# Side-chain replacements in a minibinder for a GTA-gp10 family protein

A phenylalanine near the C-terminus of the target, a GTA-gp10 family protein from Bacillaceae, sits on a helix in a site that mixes hydrophobic side chains with polar groups. The starting design is a helical minibinder of 94 residues. Every structure and binding outcome described here comes from computational prediction, and none has been measured.

Target sequence: MAKTANKERGESKLVLGEKEYTLRYDLNALVELEEKLGVPLSEMGKIQITIKNVRSMLWAGVIHQEPEITEREIGSYVDMENMEEVQTAITGAFSKVSTKN

Starting design: NNLTKKEKEVLKEFIKDLRKIIKKLKKEGKKELAKAYEDLADAVEDLLKKGKKEVEKVQEKIEKVIEASKKSEGSPIPPALTKLAMFAFVLANQ

Modelled complex:
Amino acid sequence: MAKTANKERGESKLVLGEKEYTLRYDLNALVELEEKLGVPLSEMGKIQITIKNVRSMLWAGVIHQEPEITEREIGSYVDMENMEEVQTAITGAFSKVSTKN
Amino acid sequence: NNLTKKEKEVLKEFIKDLRKIIKKLKKEGKKELAKAYEDLADAVEDLLKKGKKEVEKVQEKIEKVIEASKKSEGSPIPPALTKLAMFAFVLANQ
Repeated sequence: MAKTANKERGESKLVLGEKEYTLRYDLNALVELEEKLGVPLSEMGKIQITIKNVRSMLWAGVIHQEPEITEREIGSYVDMENMEEVQTAITGAFSKVSTKN
Repeated sequence: NNLTKKEKEVLKEFIKDLRKIIKKLKKEGKKELAKAYEDLADAVEDLLKKGKKEVEKVQEKIEKVIEASKKSEGSPIPPALTKLAMFAFVLANQ
């Protein structure tokens, strides 16, 4: 990353099942997400926000904390009852600007 | 302006989407939430006109929209906001 500031890149917290996850999108997560969504990062404005894509976005956001978690495993926590909360946490993680330190 | 042609086209579509959301929220009487979206749309227009240096302002306005949405019962995050957040995040980290 070209910036030298100590920014936390878009962190947001979400409780799924009995565990708390911190959603974070570093460059490795963005590369994985590009592959899962099937679009270049430059075209992220064109994706549809579907349950499938929310699952992929959630997975990419948690692998920094749980490197062995599968998309299927974390995605099992996403359903119609909590999709709005999950989507909100994902949106928040992408919108966080941290200038600490 | 250091935005590519494709990036500019995407921002123009986001502006259109935000204006539709604003119109709907005003019709629903959600004026404070609509104002938060108006401030966001203005920030996206600034990003379109002035280039990537304005992207952090867009991110800040997205956070303000999320905060306002939590205070406005029954106001879920629309897909357009999630897509804009992702797009802005990518621009901020280039």

That phenylalanine is target Phe94. Binder helix 4 lays Met86 and Phe89 against it, helix 3 runs beside the target stretch from Thr91 to Val97, and helix 1 approaches target Glu43 and Gly45. Each trial makes one or more replacements in the parent sequence, meaning the best design so far, and is judged against it.

Trial 1. E56K/N93S leaves computed binding about the same. On binder helix 3, Glu56 forms a salt bridge with target Lys7, whereas Lys56 rests against target Val97. Binder position 93 has no lasting contact as either asparagine or serine. Binder Lys6 also loses its salt bridge and Lys83 its hydrogen bond, which suggests that these polar links are dispensable or offset by the new packing. Neither replacement is kept.

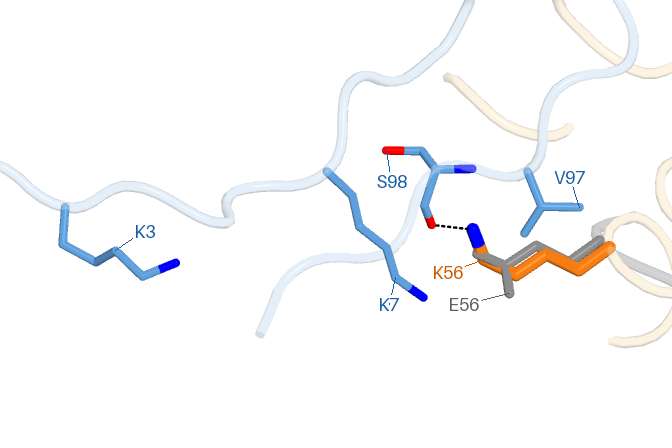
E56K near target Lys7 and Val97, with the old side chain in gray, the new one in orange and target residues in blue. Dashes in these pictures mark polar contacts in a single prediction; the text goes by what most predictions agree on, which may be fewer bonds.

Trial 2. E63T/T82Q is predicted to bind far worse and is discarded. In the parent sequence, Glu63 lies against target Ser95 and Lys96, while Thr82 on helix 4 touches target Ile49 and hydrogen-bonds to Gln87 and Thr91. The variant cannot be placed reliably on the target. Glutamine may be too long for a spot that suits threonine's short reach, although E63T could also be responsible.

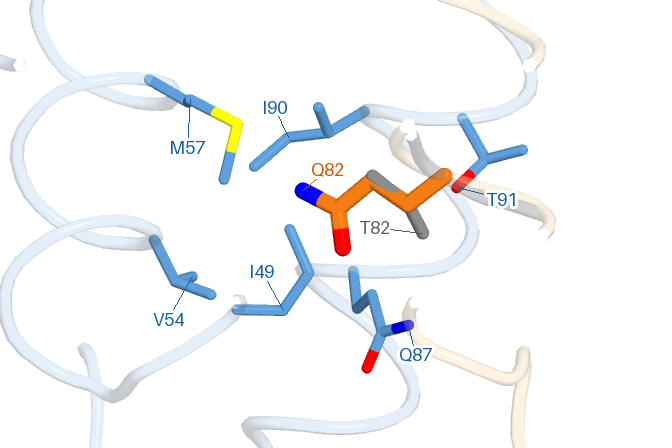
T82Q overlaid on the parent pose, with target Ile49, Gln87 and Thr91.

Trial 3. Q59L brings a large predicted loss, so the parent sequence stays. Gln59 on binder helix 3 leans on target Val97, and with leucine there the complex has no dependable arrangement. Leucine would ordinarily suit a valine neighbour, so the contacts do not explain this result.

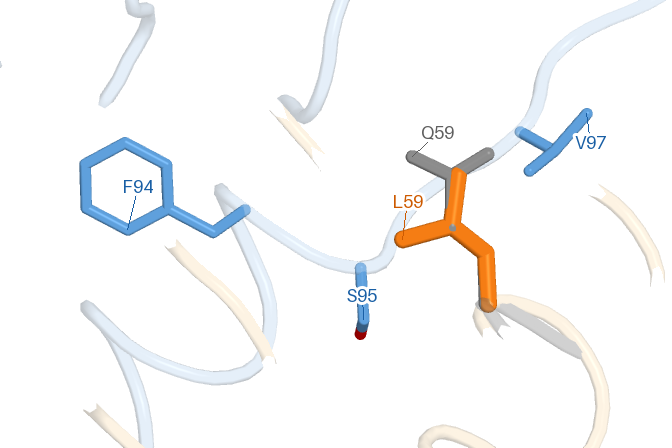
Q59L overlaid on the parent pose, with target Phe94, Ser95 and Val97.

Trial 4. With E56K/Q59E, computed binding goes down sharply. These helix 3 positions originally meet target Lys7 and Val97, but the variant has no well-defined placement and is dropped. Because E56K is tolerated in trial 1, suspicion falls on Glu59, which would bring a charge beside the target's nonpolar valine.

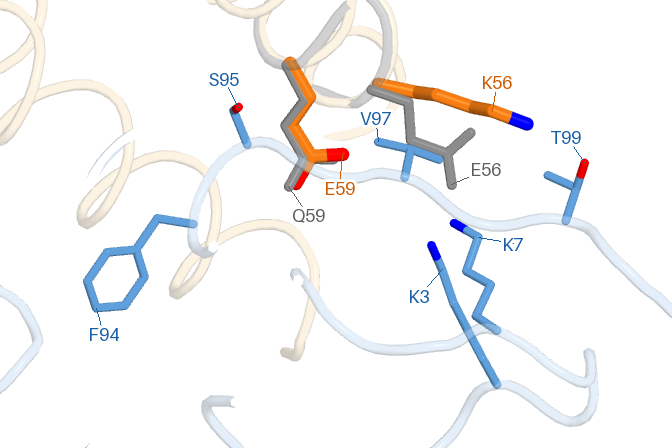
E56K/Q59E overlaid on the parent pose, with target Lys7, Ser95 and Val97.

Trial 5. The predicted effect of I77N/F89M is negative. In a binder loop, Ile77 touches target Thr88 and bonds through its backbone to target Gln87; Asn77 instead hydrogen-bonds to target Thr91. Binder Met89 keeps the phenylalanine's contacts with target Tyr25, Leu30 and Phe94 and adds Val97, while binder Glu63, Thr82 and Lys83 lose some packing. Either the altered loop contacts or the exchange of a rigid ring for a flexible chain could be the cause. The pair is set aside.

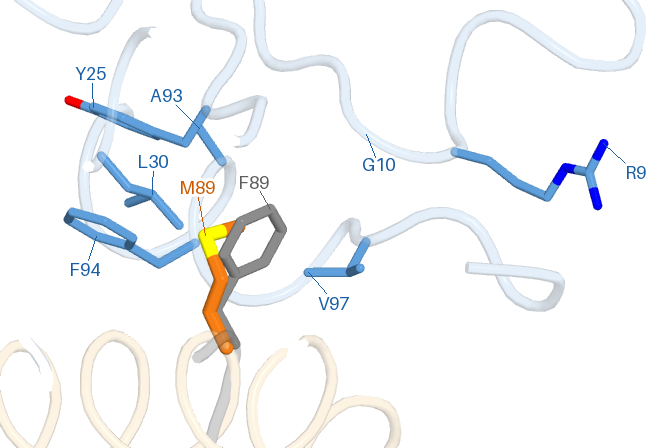
F89M among target Tyr25, Leu30, Phe94 and Val97.

Trial 6. F89E is predicted to bind worse and is not kept. Binder Glu89 still reaches target Leu30 and Phe94 but leaves Tyr25, and binder Pro76 and Thr82 lose their packing on target Glu84 and Ile49, respectively. A carboxylate is costly to remove from water, and this largely hydrophobic pocket probably offers little in return.

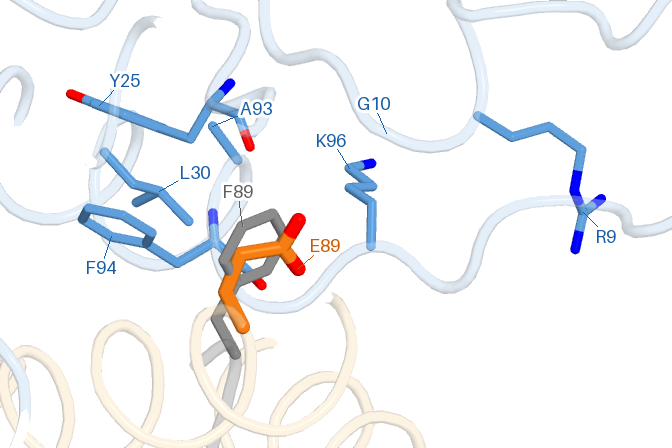
F89E with target Tyr25, Leu30 and Phe94.

Trial 7. For I66E/F87Q, the predicted effect is strongly negative. Ile66 on binder helix 3 sits against target Thr91, while Phe87 on helix 4 only grazes target Ser42 and Gly45. No trustworthy complex emerges, and the parent sequence stands. Putting a charge in place of the packed isoleucine is a plausible cause, though this trial does not separate the replacements.

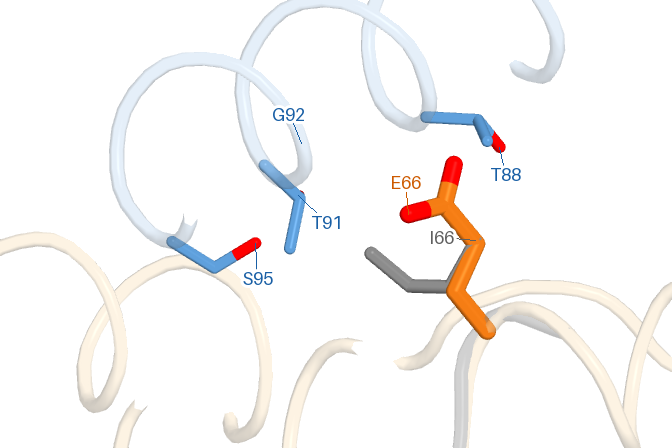
I66E overlaid on the parent pose, with target Thr88, Thr91 and Ser95.

Trial 8. F87M makes no appreciable difference to predicted binding. Like the ring it replaces, binder Met87 just brushes target Gly45. Elsewhere, binder Val10 gains contact with target Lys46 and binder Val90 with target Met44, while Lys83 loses its hydrogen bond to the target Ile47 backbone. Position 87 appears not to need an aromatic ring, but the parent sequence retains it.

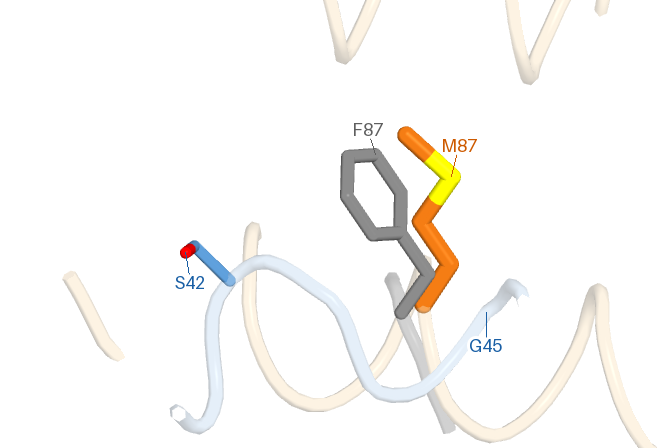
F87M beside target Ser42 and Gly45.

Trial 9. After K6E, computed binding is essentially level. Lys6 on binder helix 1 pairs with target Glu43 but also lies near the positive charge of target Lys46. Glu6 makes no persistent contact, and binder Gln59 gains a hydrogen bond to the target Lys96 backbone. Removing an attraction together with a repulsion may roughly cancel out. The replacement is not carried forward.

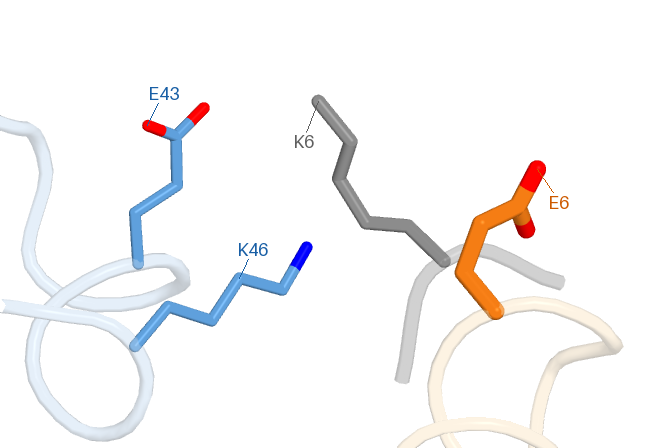
K6E near target Glu43 and Lys46.

Trial 10. F89H gives a predicted gain and enters the parent sequence. Binder His89 preserves the packing against target Tyr25, Leu30 and Phe94 and adds hydrogen bonds to the backbones of Tyr25 and Phe94. Histidine is flat like phenylalanine, but its ring nitrogens can donate and accept hydrogen bonds, so it likely satisfies polar backbone groups while still filling the pocket. That seems to outweigh the loss of binder Glu63's packing on target Ser95 and of binder Lys83's hydrogen bond.

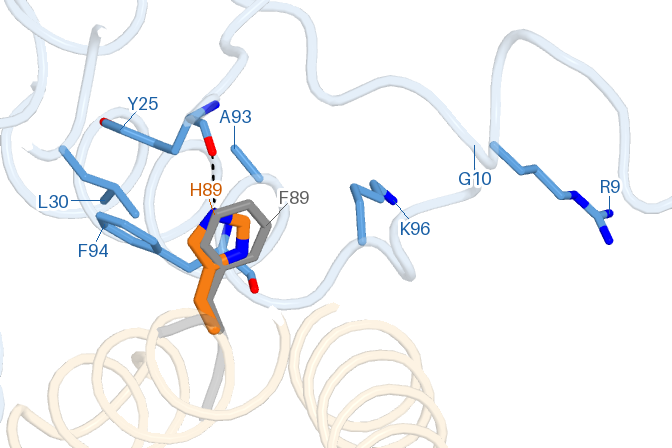
F89H among target Tyr25, Leu30 and Phe94.

Trial 11. Computed binding goes down with F14N/H89Y, and neither replacement is adopted. Phe14 on binder helix 1 lightly touches target Gly45, a contact Asn14 lacks. Binder Tyr89 keeps the pocket packing and the backbone bond to target Tyr25, but not the bond to Phe94. Added packing by binder Val10 and Glu63 does not compensate. Tyrosine may lack the geometry to bridge the pocket, though F14N may share the cost.

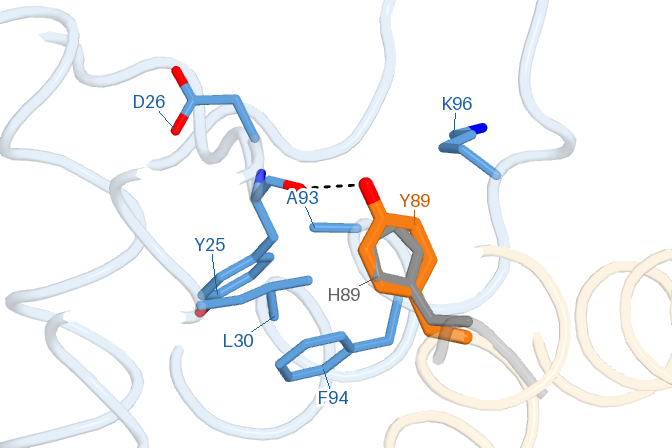
H89Y with target Tyr25, Leu30 and Phe94.

Trial 12. I77T is predicted to bind about as well as the parent sequence, which stays unchanged. Binder Thr77 retains the loop's backbone bond to target Gln87 and its packing on Thr88 and Thr91, and adds a hydrogen bond to Thr88. Threonine branches close to the backbone as isoleucine does, which may preserve the fit. The new bond perhaps only replaces one made with water.

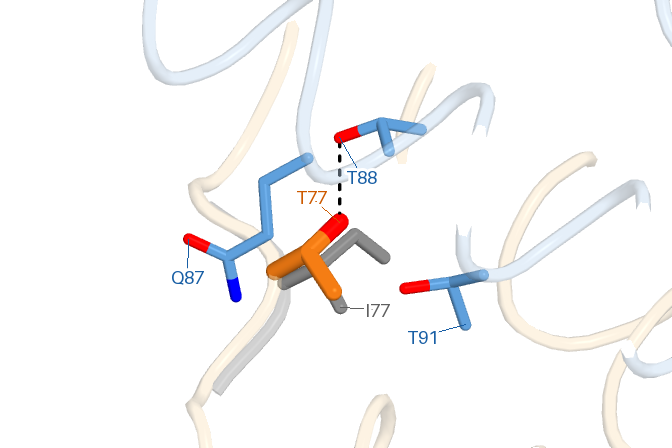
I77T beside target Gln87, Thr88 and Thr91.

Trial 13. E63N/H89F results in a predicted loss and is dropped. Binder position 63 trades its current salt bridge with target Lys96 for a hydrogen bond to the target Ser95 backbone. Binder Phe89 fills the same pocket as histidine but cannot make its hydrogen bonds. This reverses trial 10, so H89F is the likely cause, and the effect of E63N remains uncertain.

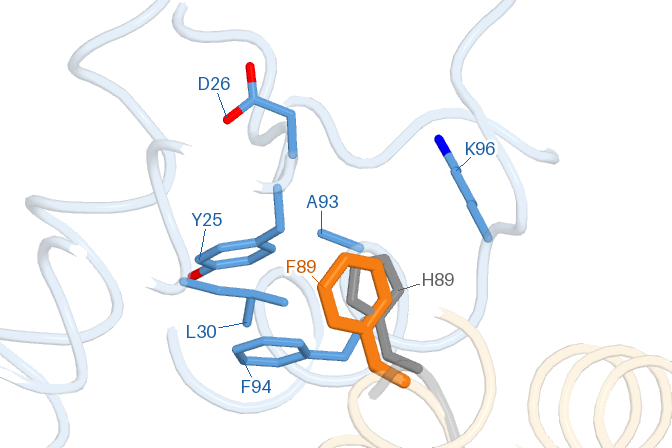
H89F among target Tyr25, Leu30 and Phe94.

Trial 14. E60G/L81D sends computed binding far down. Binder Glu60 has no regular partner on the target, whereas Leu81 on helix 4 rests on target Thr91. The variant's position is too uncertain to read contacts from, and it is discarded. Aspartate would put a charge at a packing position, and glycine may loosen helix 3, so either could contribute.

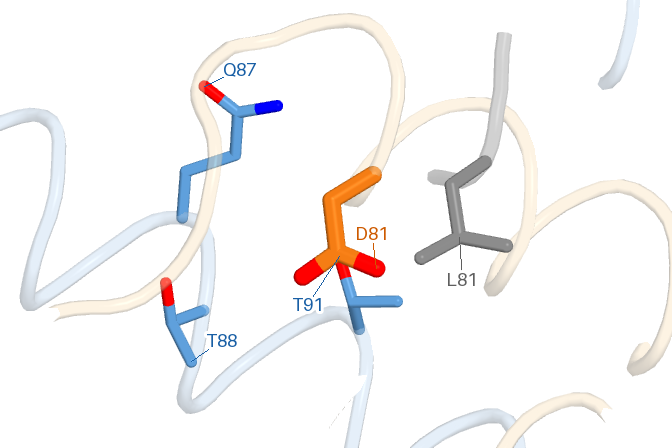
L81D overlaid on the parent pose, with target Gln87, Thr88 and Thr91.

Trial 15. Q59D has a strongly negative predicted effect and is not kept. Binder Gln59 now lies against target Ser95, and the aspartate variant yields no convincing complex. Together with trial 4, this suggests that acids are poorly tolerated here. Charge cannot be the whole explanation, since neutral leucine also fares badly in trial 3.

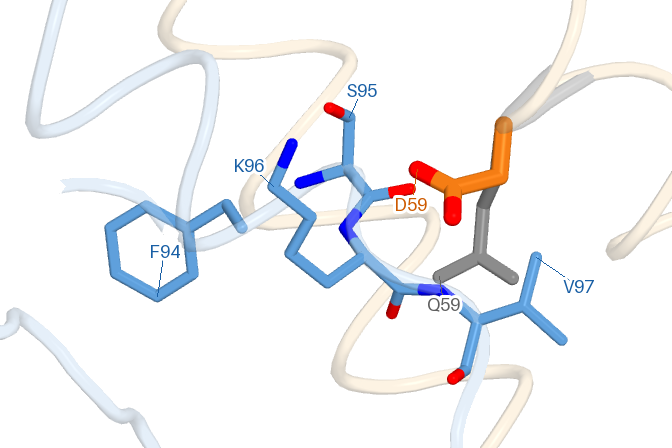
Q59D overlaid on the parent pose, with target Ser95, Lys96 and Val97.

Trial 16. V10Q/Q59L is predicted to bind better and becomes the parent sequence. On binder helix 1, Val10 has no stable contact, but the longer Gln10 hydrogen-bonds to the backbones of target Ser42 and Gly45 and lies along Lys46. Binder Leu59 keeps the contact with target Ser95 and adds Val97, while binder Ala85 loses touch with target Thr91. Q59L alone gives a large predicted loss in trial 3, so its effect appears to depend on context. Gln10, His89 or both may secure a pose that accommodates leucine, but neither new replacement can be credited separately.

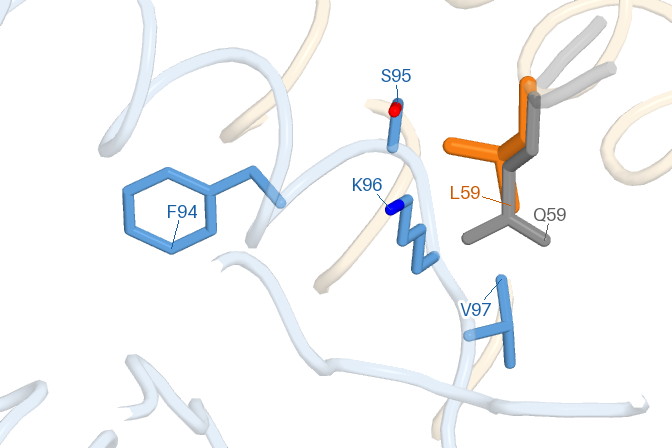
Q59L beside target Phe94, Ser95 and Val97.

Trial 17. Q10Y/A85Y produces a large predicted loss, leaving the parent sequence in place. Before the change, binder Gln10 bonds to the target backbone and Ala85 on helix 4 fits against target Phe94. Afterwards, no reliable binding geometry is found. Tyrosine may be too bulky for the alanine's space, unable to reproduce glutamine's hydrogen bonds, or both.

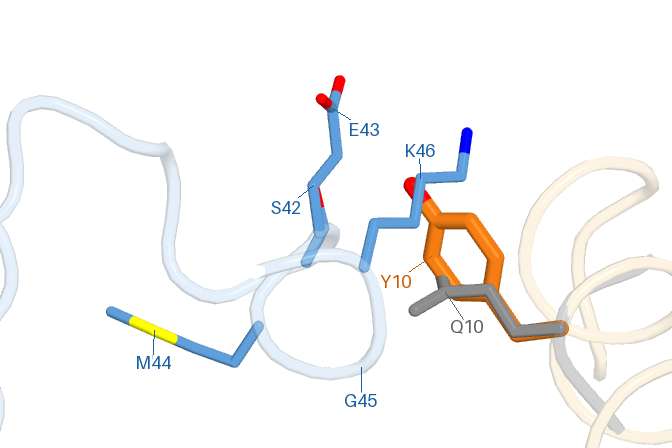
Q10Y overlaid on the parent pose, with target Ser42, Gly45 and Lys46.

The best design overall comes from trial 16 and carries V10Q/Q59L/F89H. It is predicted to bind far better than the starting design, and its interface is modelled with confidence.

Final design: NNLTKKEKEQLKEFIKDLRKIIKKLKKEGKKELAKAYEDLADAVEDLLKKGKKEVEKVLEKIEKVIEASKKSEGSPIPPALTKLAMFAHVLANQ

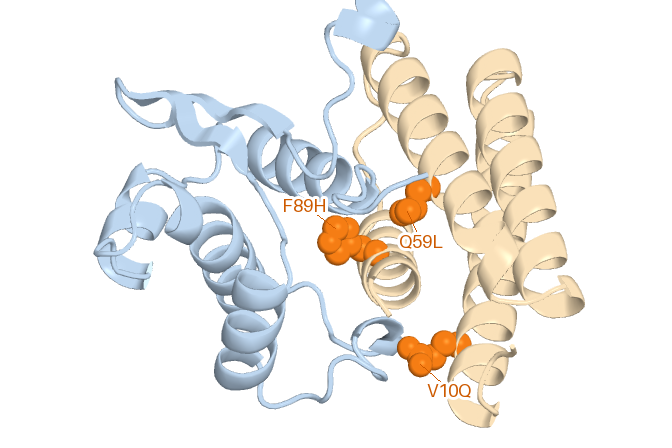
The whole final complex, with the target in pale blue, the binder in pale orange and the V10Q/Q59L/F89H side chains as orange spheres.

The predictions favor a binder that covers this target's hydrophobic surface and also hydrogen-bonds to the backbone around it. Helix 4 carries much of the interface: Met86 meets target Met44, Ile47, Met57 and Phe94, Val90 meets target Leu41, and Thr82 bonds to target Gln87 and Thr91. The clearest preference is for histidine at binder position 89, where a compact polar ring links the backbones of target Tyr25 and Phe94.

Around that core, the predictions favor binder Gln10 together with Leu59, and either isoleucine or threonine at position 77. Paired replacements suggest, less firmly, keeping positions 66 and 81 hydrophobic, 82 short and polar, and 85 small. Binder positions 6, 56, 87 and 93 tolerate the changes tried. The replacements to avoid are acids at 59 and 89, probably acids at 66 and 81, and possibly larger side chains at 10, 82 and 85.